Substitutions in a minibinder against a bacterial class I SAM-dependent methyltransferase

Target sequence: MKTKALDLGCGLQPNNLFNKDEAYGIDIRENTAANVMSADLAISPIPFPDNYFDCVTAVDFIEHIPRVIYNPNIRFCFVELMNEIYRVLKPDGYFYSRTPAYPAAAAFTDPTHVNIITVDTFPIYFDDVNRYSAMYGFTGYFKIEEQIWHDNKIHLGTMMKKVLPSS

Starting binder, 71 residues: RRLSPIERVELQLFASEVRGLADSSDEELRRFVEKRAAEMGISAAGAEEIIAAVRRGDSDIFELLERLASQ

Modelled complex:
Amino acid sequence: MKTKALDLGCGLQPNNLFNKDEAYGIDIRENTAANVMSADLAISPIPFPDNYFDCVTAVDFIEHIPRVIYNPNIRFCFVELMNEIYRVLKPDGYFYSRTPAYPAAAAFTDPTHVNIITVDTFPIYFDDVNRYSAMYGFTGYFKIEEQIWHDNKIHLGTMMKKVLPSS
Amino acid sequence: RRLSPIERVELQLFASEVRGLADSSDEELRRFVEKRAAEMGISAAGAEEIIAAVRRGDSDIFELLERLASQ
């Protein structure tokens, strides 16, 4: 059985950070690569089935996903994306995110950064215990295994695992 | 020593980034490698091995990084 990875915001081709047998990518720009699909993940579902990927990666990507839009009703785009990441992961599959993060000035510098992550964002809002984003429609359960700073505390890397509800 | 899952992903990212610097100036490659190696606990001697491997065009950069980070 071939293992599969999905790289979100991959550009021209996916970066296979988990060294899986097959690597797929999604980027908003048009692309002719067979393993890359074009989609705006702020408003569109991930175009793959449930429990399809062994891992998902997002490097320098989630900071561009709005927290809230009106279209015409309120949508919590970041929460919706986290639901889709959870859905397409196999149980025990990993999601890895790296993003410039608070309090680094770099997190706020790019005018298209609309989603500022802190060290508490994943462990409190998108974990398997506190799950504060459940009030905004989060349906997933992630065990946050580790967070690490890069680039002299500019970029925050977060490793989390899809788990099933404890009950 | 044994590397955690996040450390392995970080080393894959490091390997990808240095491959993107294969045609960069010696100063740019050295500055990047020395900073990232230090973050991963790789010695200065290890950083020199990485720079040399990138300049040689070695295809096994991740395996080198994995060895150096495990020391």
């Amino acid at each position: 059985m071939k293992t599969k990875a999905l790289d979100l915001g991959c550009g021209l081709q996916p970066n296979n950070l988990f060294n899986k047998d097959e690597a797929y990518g999604i980027d908003i720009r048009e692309n002719t690569a067979a393993n890359v699909m074009s989609a705006d993940l702020a408003i569109s579902p991930i175009p793959f089935p449930d429990n399809y990927f062994d891992c998902v990666t997002a490097v320098d990507f989630i900071e561009h996903i709005p927290r809230v839009i009106y279209n015409p009703n309120i949508r919590f785009c970041f929460v919706e994306l986290m639901n889709e990441i959870y859905r397409v992961l196999k149980p025990d599959g990993y999601f890895y995110s790296r993003t410039p993060a608070y309090p680094a000035a770099a997190a706020f510098t790019d005018p298209t950064h609309v989603n500022i992550i802190t060290v508490d964002t994943f462990p409190i809002y998108f974990d398997d215990v506190n799950r504060y984003s459940a009030m905004y429609g989060f349906t997933g359960y992630f065990k946050i295994e580790e967070q690490i700073w890069h680039d002299n505390k500019i970029h925050l890397g977060t490793m989390m695992k899809k788990v099933l509800p404890s009950s | 020593r044994r590397l955690s899952p996040i450390e392995r992903v970080e080393l894959q990212l490091f390997a990808s980034e240095v491959r993107g610097l294969a045609d960069s100036s010696d100063e740019e490659l050295r500055r990047f490698v020395e900073k990232r190696a230090a973050e991963m606990g790789i010695s200065a001697a290890g950083a020199e091995e990485i720079i040399a491997a990138v300049r040689r065009g070695d295809s096994d950069i991740f395996e080198l990084l994995e060895r150096l980070a495990s020391q």

The site on the methyltransferase combines strand residues, including Y94, Y96, R98, E146, I148, H150 and M159, with loop residues such as N15, L17, F18 and D151. The starting binder lays helix 1 across this mix of nonpolar and charged side chains, while helix 2 sits near target H150 and D151. All structures and outcomes described here come from computation, and none is a measurement. Each variant is built on and compared with the template, meaning the best design so far, and every substitution is in the binder.

1. I6->T/E10->S puts small hydroxyl side chains at two positions in helix 1. Binder I6 rests against target Y96, E146, I148 and M159, and binder E10 hydrogen-bonds to target Y96 and H150. Computed binding goes down sharply, and the starting design remains the template. No reliable bound arrangement emerges, perhaps because threonine covers less surface and serine is too short to reach the glutamate's partners.

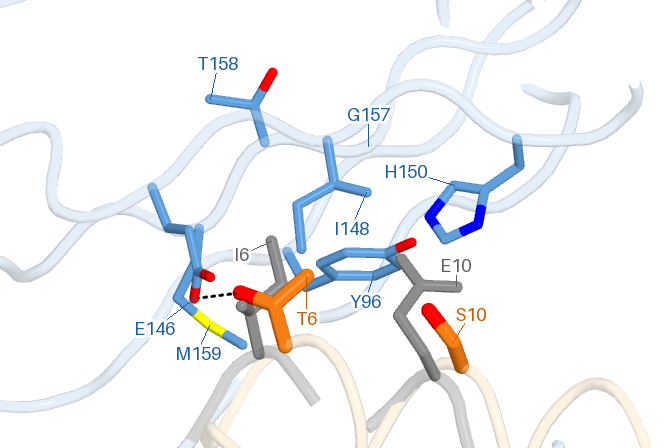
I6->T/E10->S is shown near target Y96, I148 and H150, with old side chains in gray, new ones in orange and target residues in blue. Here and below, any dashes link polar atoms that lie close in one sampled model; some don't hold up in repeat predictions, and the text doesn't count them.

2. I6->H/L13->W replaces the same isoleucine along with binder L13, which lies against target L17 and R98. The variant is superior by the score and becomes the template. H6 hydrogen-bonds to target Y96 and H150 while touching E146, I148 and G157, and W13 extends the leucine's contacts to target N15 and V59. Binder E10 gives up its hydrogen bond to target H150 and takes over from binder E17 in a salt bridge with target R98. Histidine plausibly suits a partly polar patch and tryptophan a broad one, but their contributions are not separated.

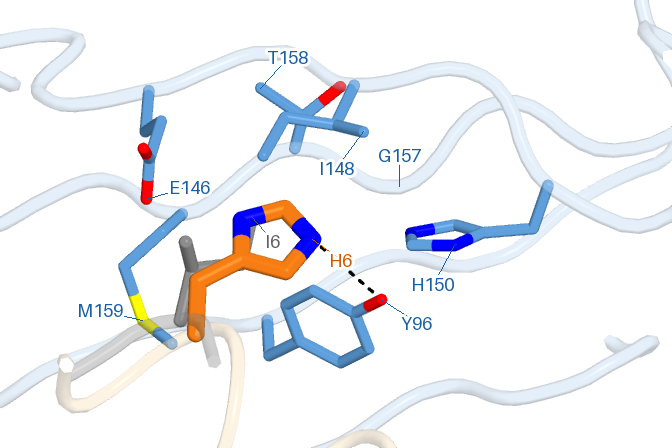
I6->H is shown with target Y96, E146, I148 and H150.

3. R2->K/H6->I changes a binder loop residue with no lasting target contact and returns position 6, now bonded to target Y96 and H150, to isoleucine. The pair is expected to hurt badly and is dropped. The binder cannot be placed with confidence. Since R2 makes no steady contact, losing the histidine's hydrogen bonds is the likelier cause, and W13 does not appear sufficient without them.

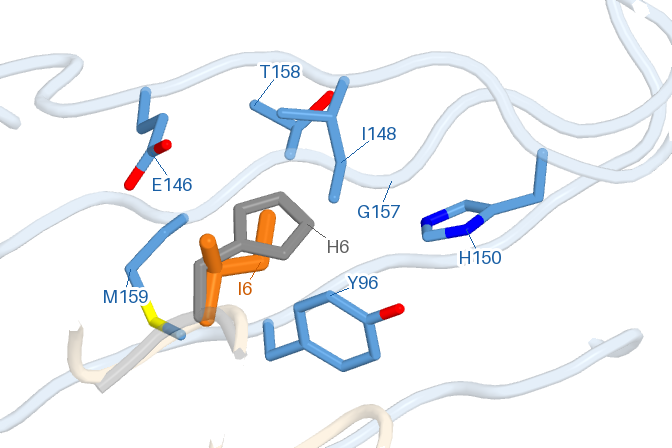
H6->I is drawn among target Y96, I148, H150 and M159.

4. E10->M/E39->D alters an acid in each of helices 1 and 2. Binder E10 hydrogen-bonds to target Y96 and pairs with R98, while binder E39 bonds to the backbone of target D151 and N152. By the score this variant is far inferior, so the template stands. Its bound position is uncertain. Methionine cannot reproduce the polar bonds of E10, which seems a greater loss than shortening the acid at position 39.

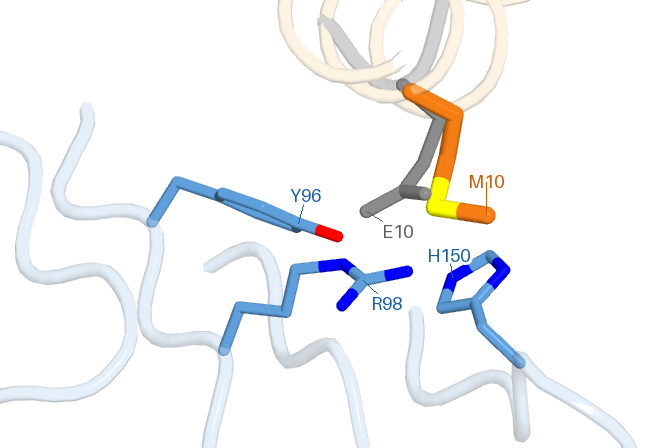
E10->M is overlaid on the template's pose beside target Y96, R98 and H150.

5. V9->L/E10->L places leucines side by side in helix 1. Binder V9 nestles among target L17, F18, Y96 and M159, next to the bonds that binder E10 makes with target Y96 and R98. Computed binding goes down steeply, and neither leucine is kept. There is no dependable complex to inspect, but the missing carboxylate is again a suspect, and a larger residue may crowd position 9.

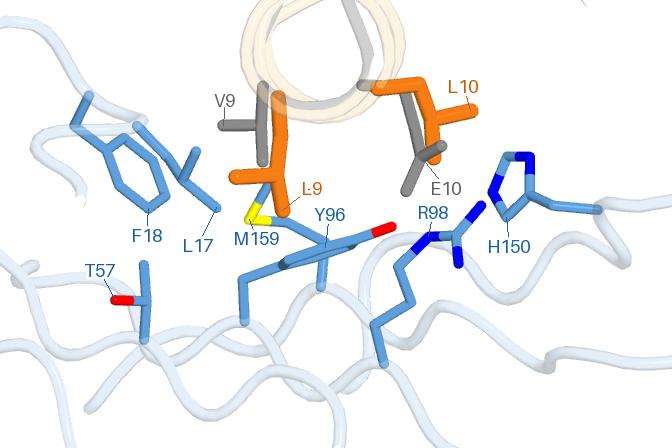
V9->L/E10->L is superimposed on the template's pose with target L17, F18, Y96 and R98.

6. S16->P/E39->M replaces a helix 1 serine that hydrogen-bonds to target N15 and the glutamate that reaches the backbone of target D151 and N152. The variant is much inferior by the score and is set aside. No convincing binding mode is found. Proline lacks the amide hydrogen a helix relies on, and methionine is a poor partner for backbone amides, so either could be responsible.

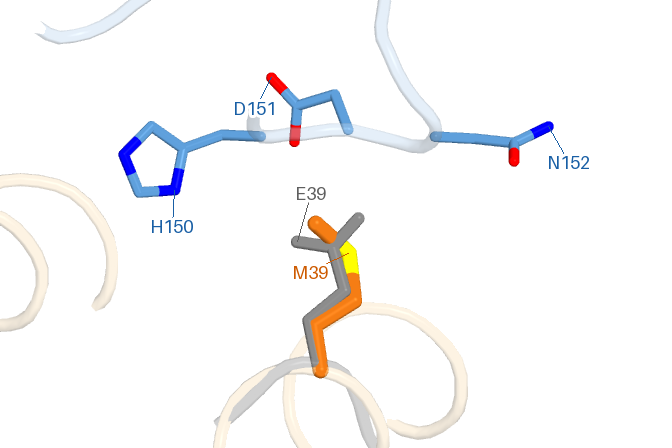
E39->M is laid onto the template's pose near target H150, D151 and N152.

7. H6->I/S16->P removes both the histidine bonded to target Y96 and H150 and the serine bonded to target N15. Together these substitutions are expected to hurt greatly, leaving the template as it is. The prediction settles on no clear placement. Lost hydrogen bonds and a distorted helix 1 are both plausible reasons, in keeping with variants 3 and 6.

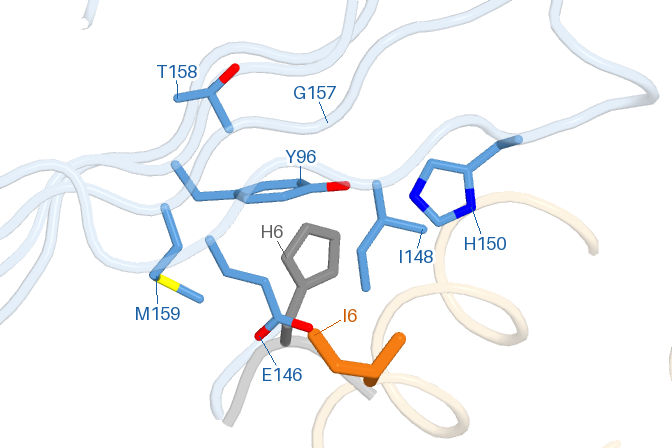
H6->I appears beside target Y96, E146, I148 and H150.

8. V9->I/Q12->A enlarges the valine that sits among target L17, F18, Y96 and M159, and trims a helix 1 glutamine that leans on target L17. Computed binding goes down by a wide margin, and the variant is dropped. Its contacts cannot be read reliably. The space around V9 may be too tight for another carbon, or Q12 may supply useful cover for target L17.

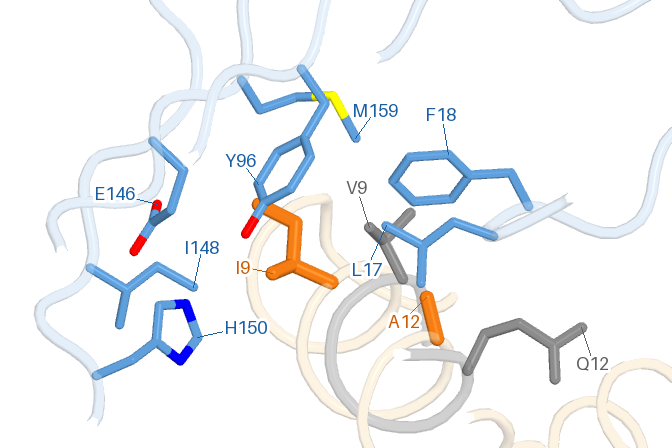
V9->I/Q12->A is shown with target L17, F18, Y96 and M159.

9. E10->R/K35->F reverses the charge that faces target R98 and puts an aromatic ring in place of a helix 2 lysine touching target D151. The result is far inferior by the score and is not carried forward. No trustworthy interface is predicted. Repulsion between the new arginine and target R98 is a likely reason, though losing a positive charge near target D151 could add to it.

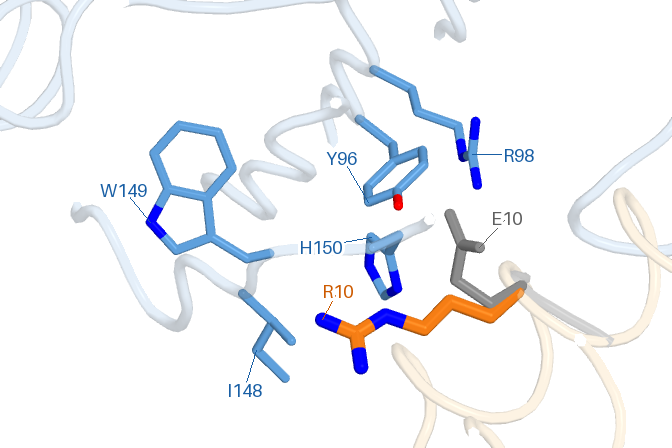
E10->R is overlaid on the template's pose with target Y96, R98 and H150.

10. H6->Q/Q12->I swaps the ring bonded to target Y96 and H150 for a flexible amide, and makes the residue against target L17 nonpolar. The combination is expected to hurt severely, so the template is retained. The binder's position is left unresolved. Glutamine can form hydrogen bonds, but it may not match the geometry and flat packing surface of histidine; isoleucine at position 12 may also contribute.

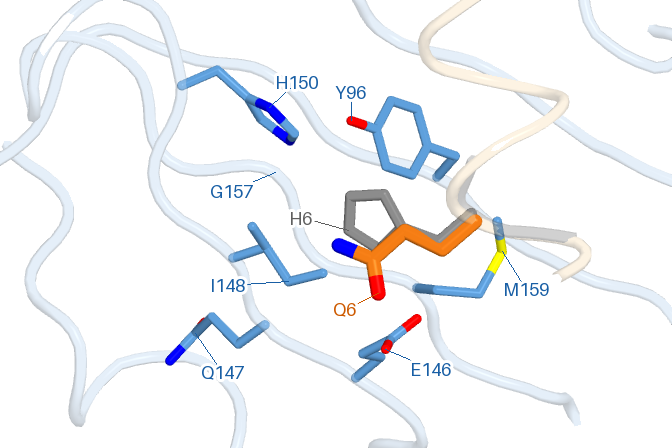
H6->Q is superimposed on the template's pose near target Y96, E146, I148 and H150.

11. H6->Y/E39->R brings a larger ring to the histidine's place by target Y96 and H150, and a base to replace the acid at the backbone of target D151 and N152. Computed binding goes down heavily, and both are discarded. No credible complex results. Tyrosine may be too long, and arginine, although opposite in charge to target D151, cannot accept hydrogen bonds from backbone amides.

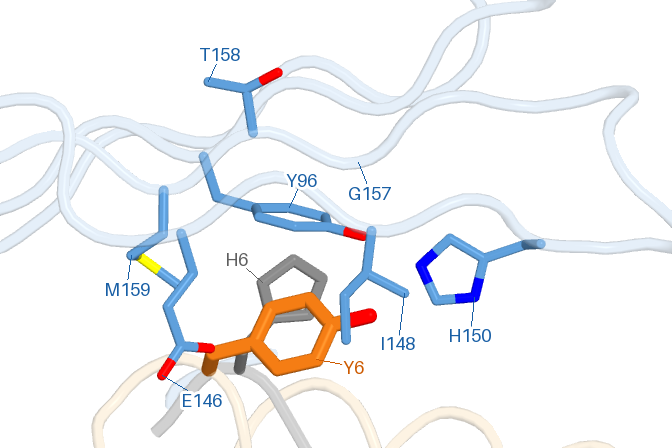
H6->Y is drawn with target Y96, I148, H150 and G157.

12. H6->Q/Q12->M again exchanges the histidine at target Y96 and H150 for glutamine, now with methionine replacing the side chain on target L17. This variant is greatly inferior by the score, and the template holds. It too lacks a reliable placement. Glutamine at position 6 fares poorly with two different partners, which points toward the loss of histidine, although both variants also lose Q12.

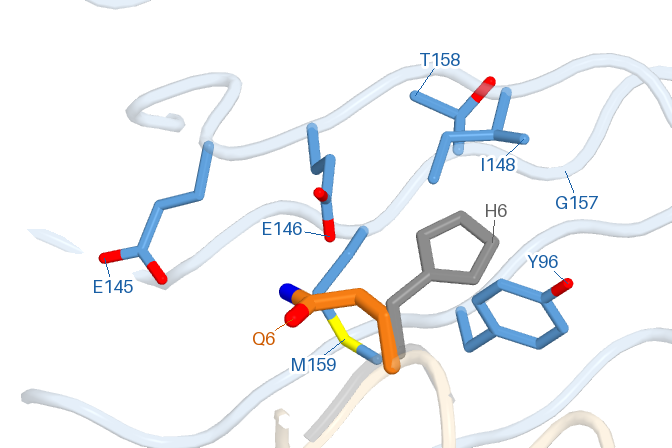
H6->Q is laid onto the template's pose beside target Y96, E146, I148 and M159.

13. S16->A/E39->D removes the hydroxyl bonded to target N15 and shortens the acid bonded to the backbone of target D151 and N152. The pair is expected to help, and both substitutions enter the template. A16 only grazes target N15. D39 lies against target H150 and keeps the backbone bond to D151, though it is still near that residue's negative charge. Alanine may stabilize helix 1, and the shorter acid may fit the target loop more closely. The presence of D39 here also suggests that E10->M is the main problem in variant 4.

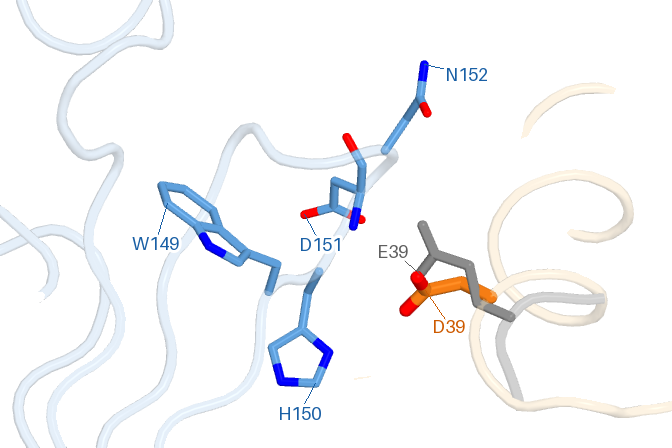
E39->D is shown with target W149, H150, D151 and N152.

14. Q12->T/W13->Y changes two neighbours that share target L17, with the tryptophan also covering target N15, V59 and R98. Computed binding goes down a long way, and neither is adopted. The bound arrangement is too uncertain to interpret. Tyrosine may cover too little of this patch, and the branched threonine is less favorable in a helix than glutamine.

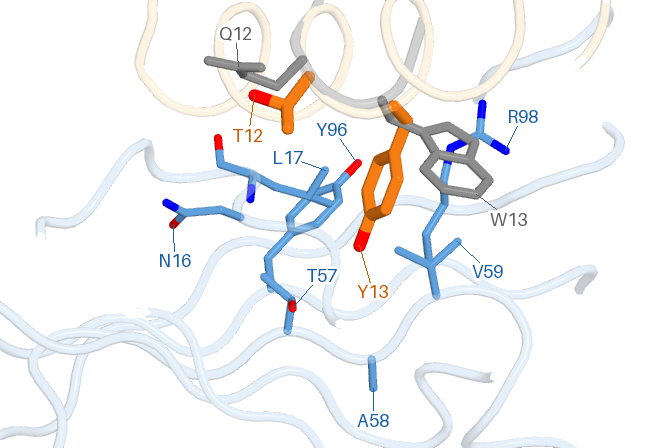
Q12->T/W13->Y is overlaid on the template's pose near target L17, V59 and R98.

15. H6->F/Q12->R puts a nonpolar ring where histidine bonds to target Y96 and H150, and a charge where glutamine touches target L17. By the score the variant is far inferior, so the template is unchanged. No well-defined interface forms in the prediction. An aromatic ring without hydrogen-bonding atoms is probably not enough at position 6, though the arginine's effect cannot be separated.

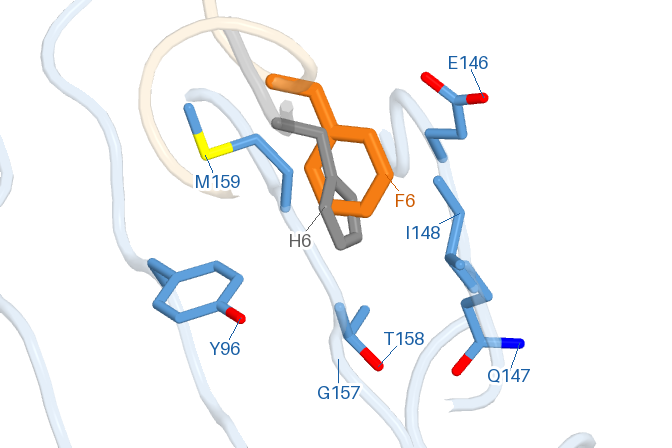
H6->F appears with target Y96, E146, I148 and M159.

16. P5->L/E7->I adds aliphatic side chains near the start of helix 1. Binder P5 only brushes target M159, and binder E7 has no persistent target contact. Computed binding goes up, making this variant the template. L5 settles against target F18, Y94 and M159, while I7 just reaches target I148. The contacts suggest that leucine helps by extending the nonpolar interface, but it is not tested alone.

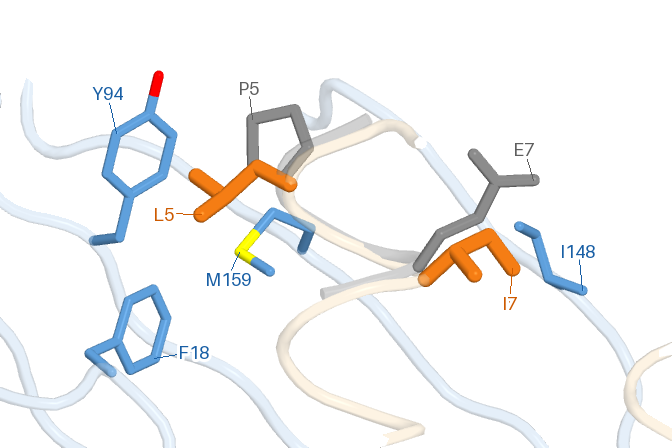
P5->L/E7->I is drawn with target F18, Y94, I148 and M159.

17. L5->N/E10->F makes the residue on target F18, Y94 and M159 polar, and replaces the acid bonded to target Y96 and R98 with a bulky ring. These substitutions are expected to hurt a great deal and are not kept. The binder has no dependable bound position, probably because each new side chain is chemically mismatched with the surface it would face.

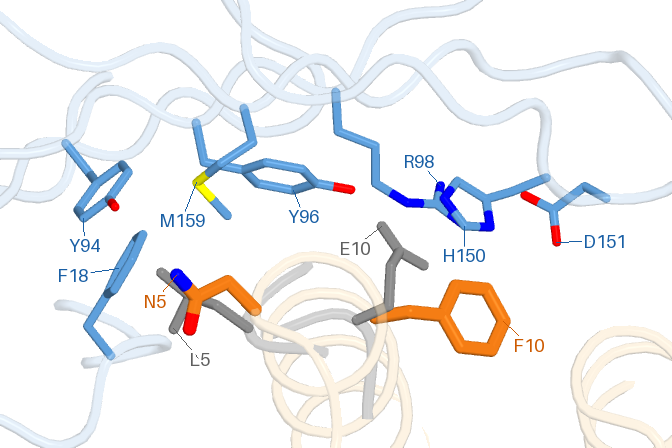
L5->N/E10->F is superimposed on the template's pose with target F18, Y94, Y96, R98 and M159.

The best design is variant 16, which carries P5->L/I6->H/E7->I/L13->W/S16->A/E39->D. It is far superior to the starting design by the score, and its interface is predicted with confidence.

Final sequence: RRLSLHIRVELQWFAAEVRGLADSSDEELRRFVEKRAADMGISAAGAEEIIAAVRRGDSDIFELLERLASQ

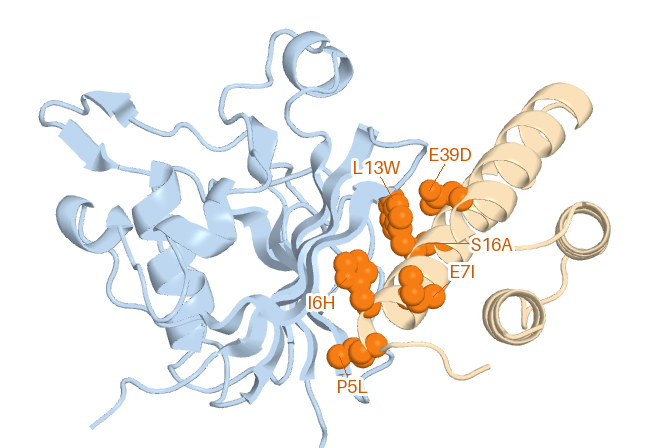
The whole final complex is shown with the target in pale blue, the binder in pale orange and side chains that differ from the start as orange spheres.

The predictions favor a helix that offers specific polar partners to the middle of the site and nonpolar cover alongside. Binder H6 hydrogen-bonds to target Y96 and H150, and binder E10 engages target Y96 and R98. Around them, the favored binder residues are leucine at 5 for target F18, Y94 and M159, a compact valine at 9, glutamine at 12 against target L17, and a broad tryptophan at 13 over target L17, V59 and R98. On helix 2, a short acid at 39 suits the backbone of target D151 despite the nearby like charge, and binder R36 forms a salt bridge with that same residue. Binder I7 and A16 are accommodated at the edges with little contact.

The predictions disfavor every variant that replaces H6 or E10, enlarges V9, changes Q12 or W13, puts proline at 16, or removes the acid at 39. Because the substitutions all come in pairs, these warnings differ in strength. They are firmest for H6 and E10, where many different replacements fare poorly, and weaker for the other positions, where the accompanying substitution could explain the loss.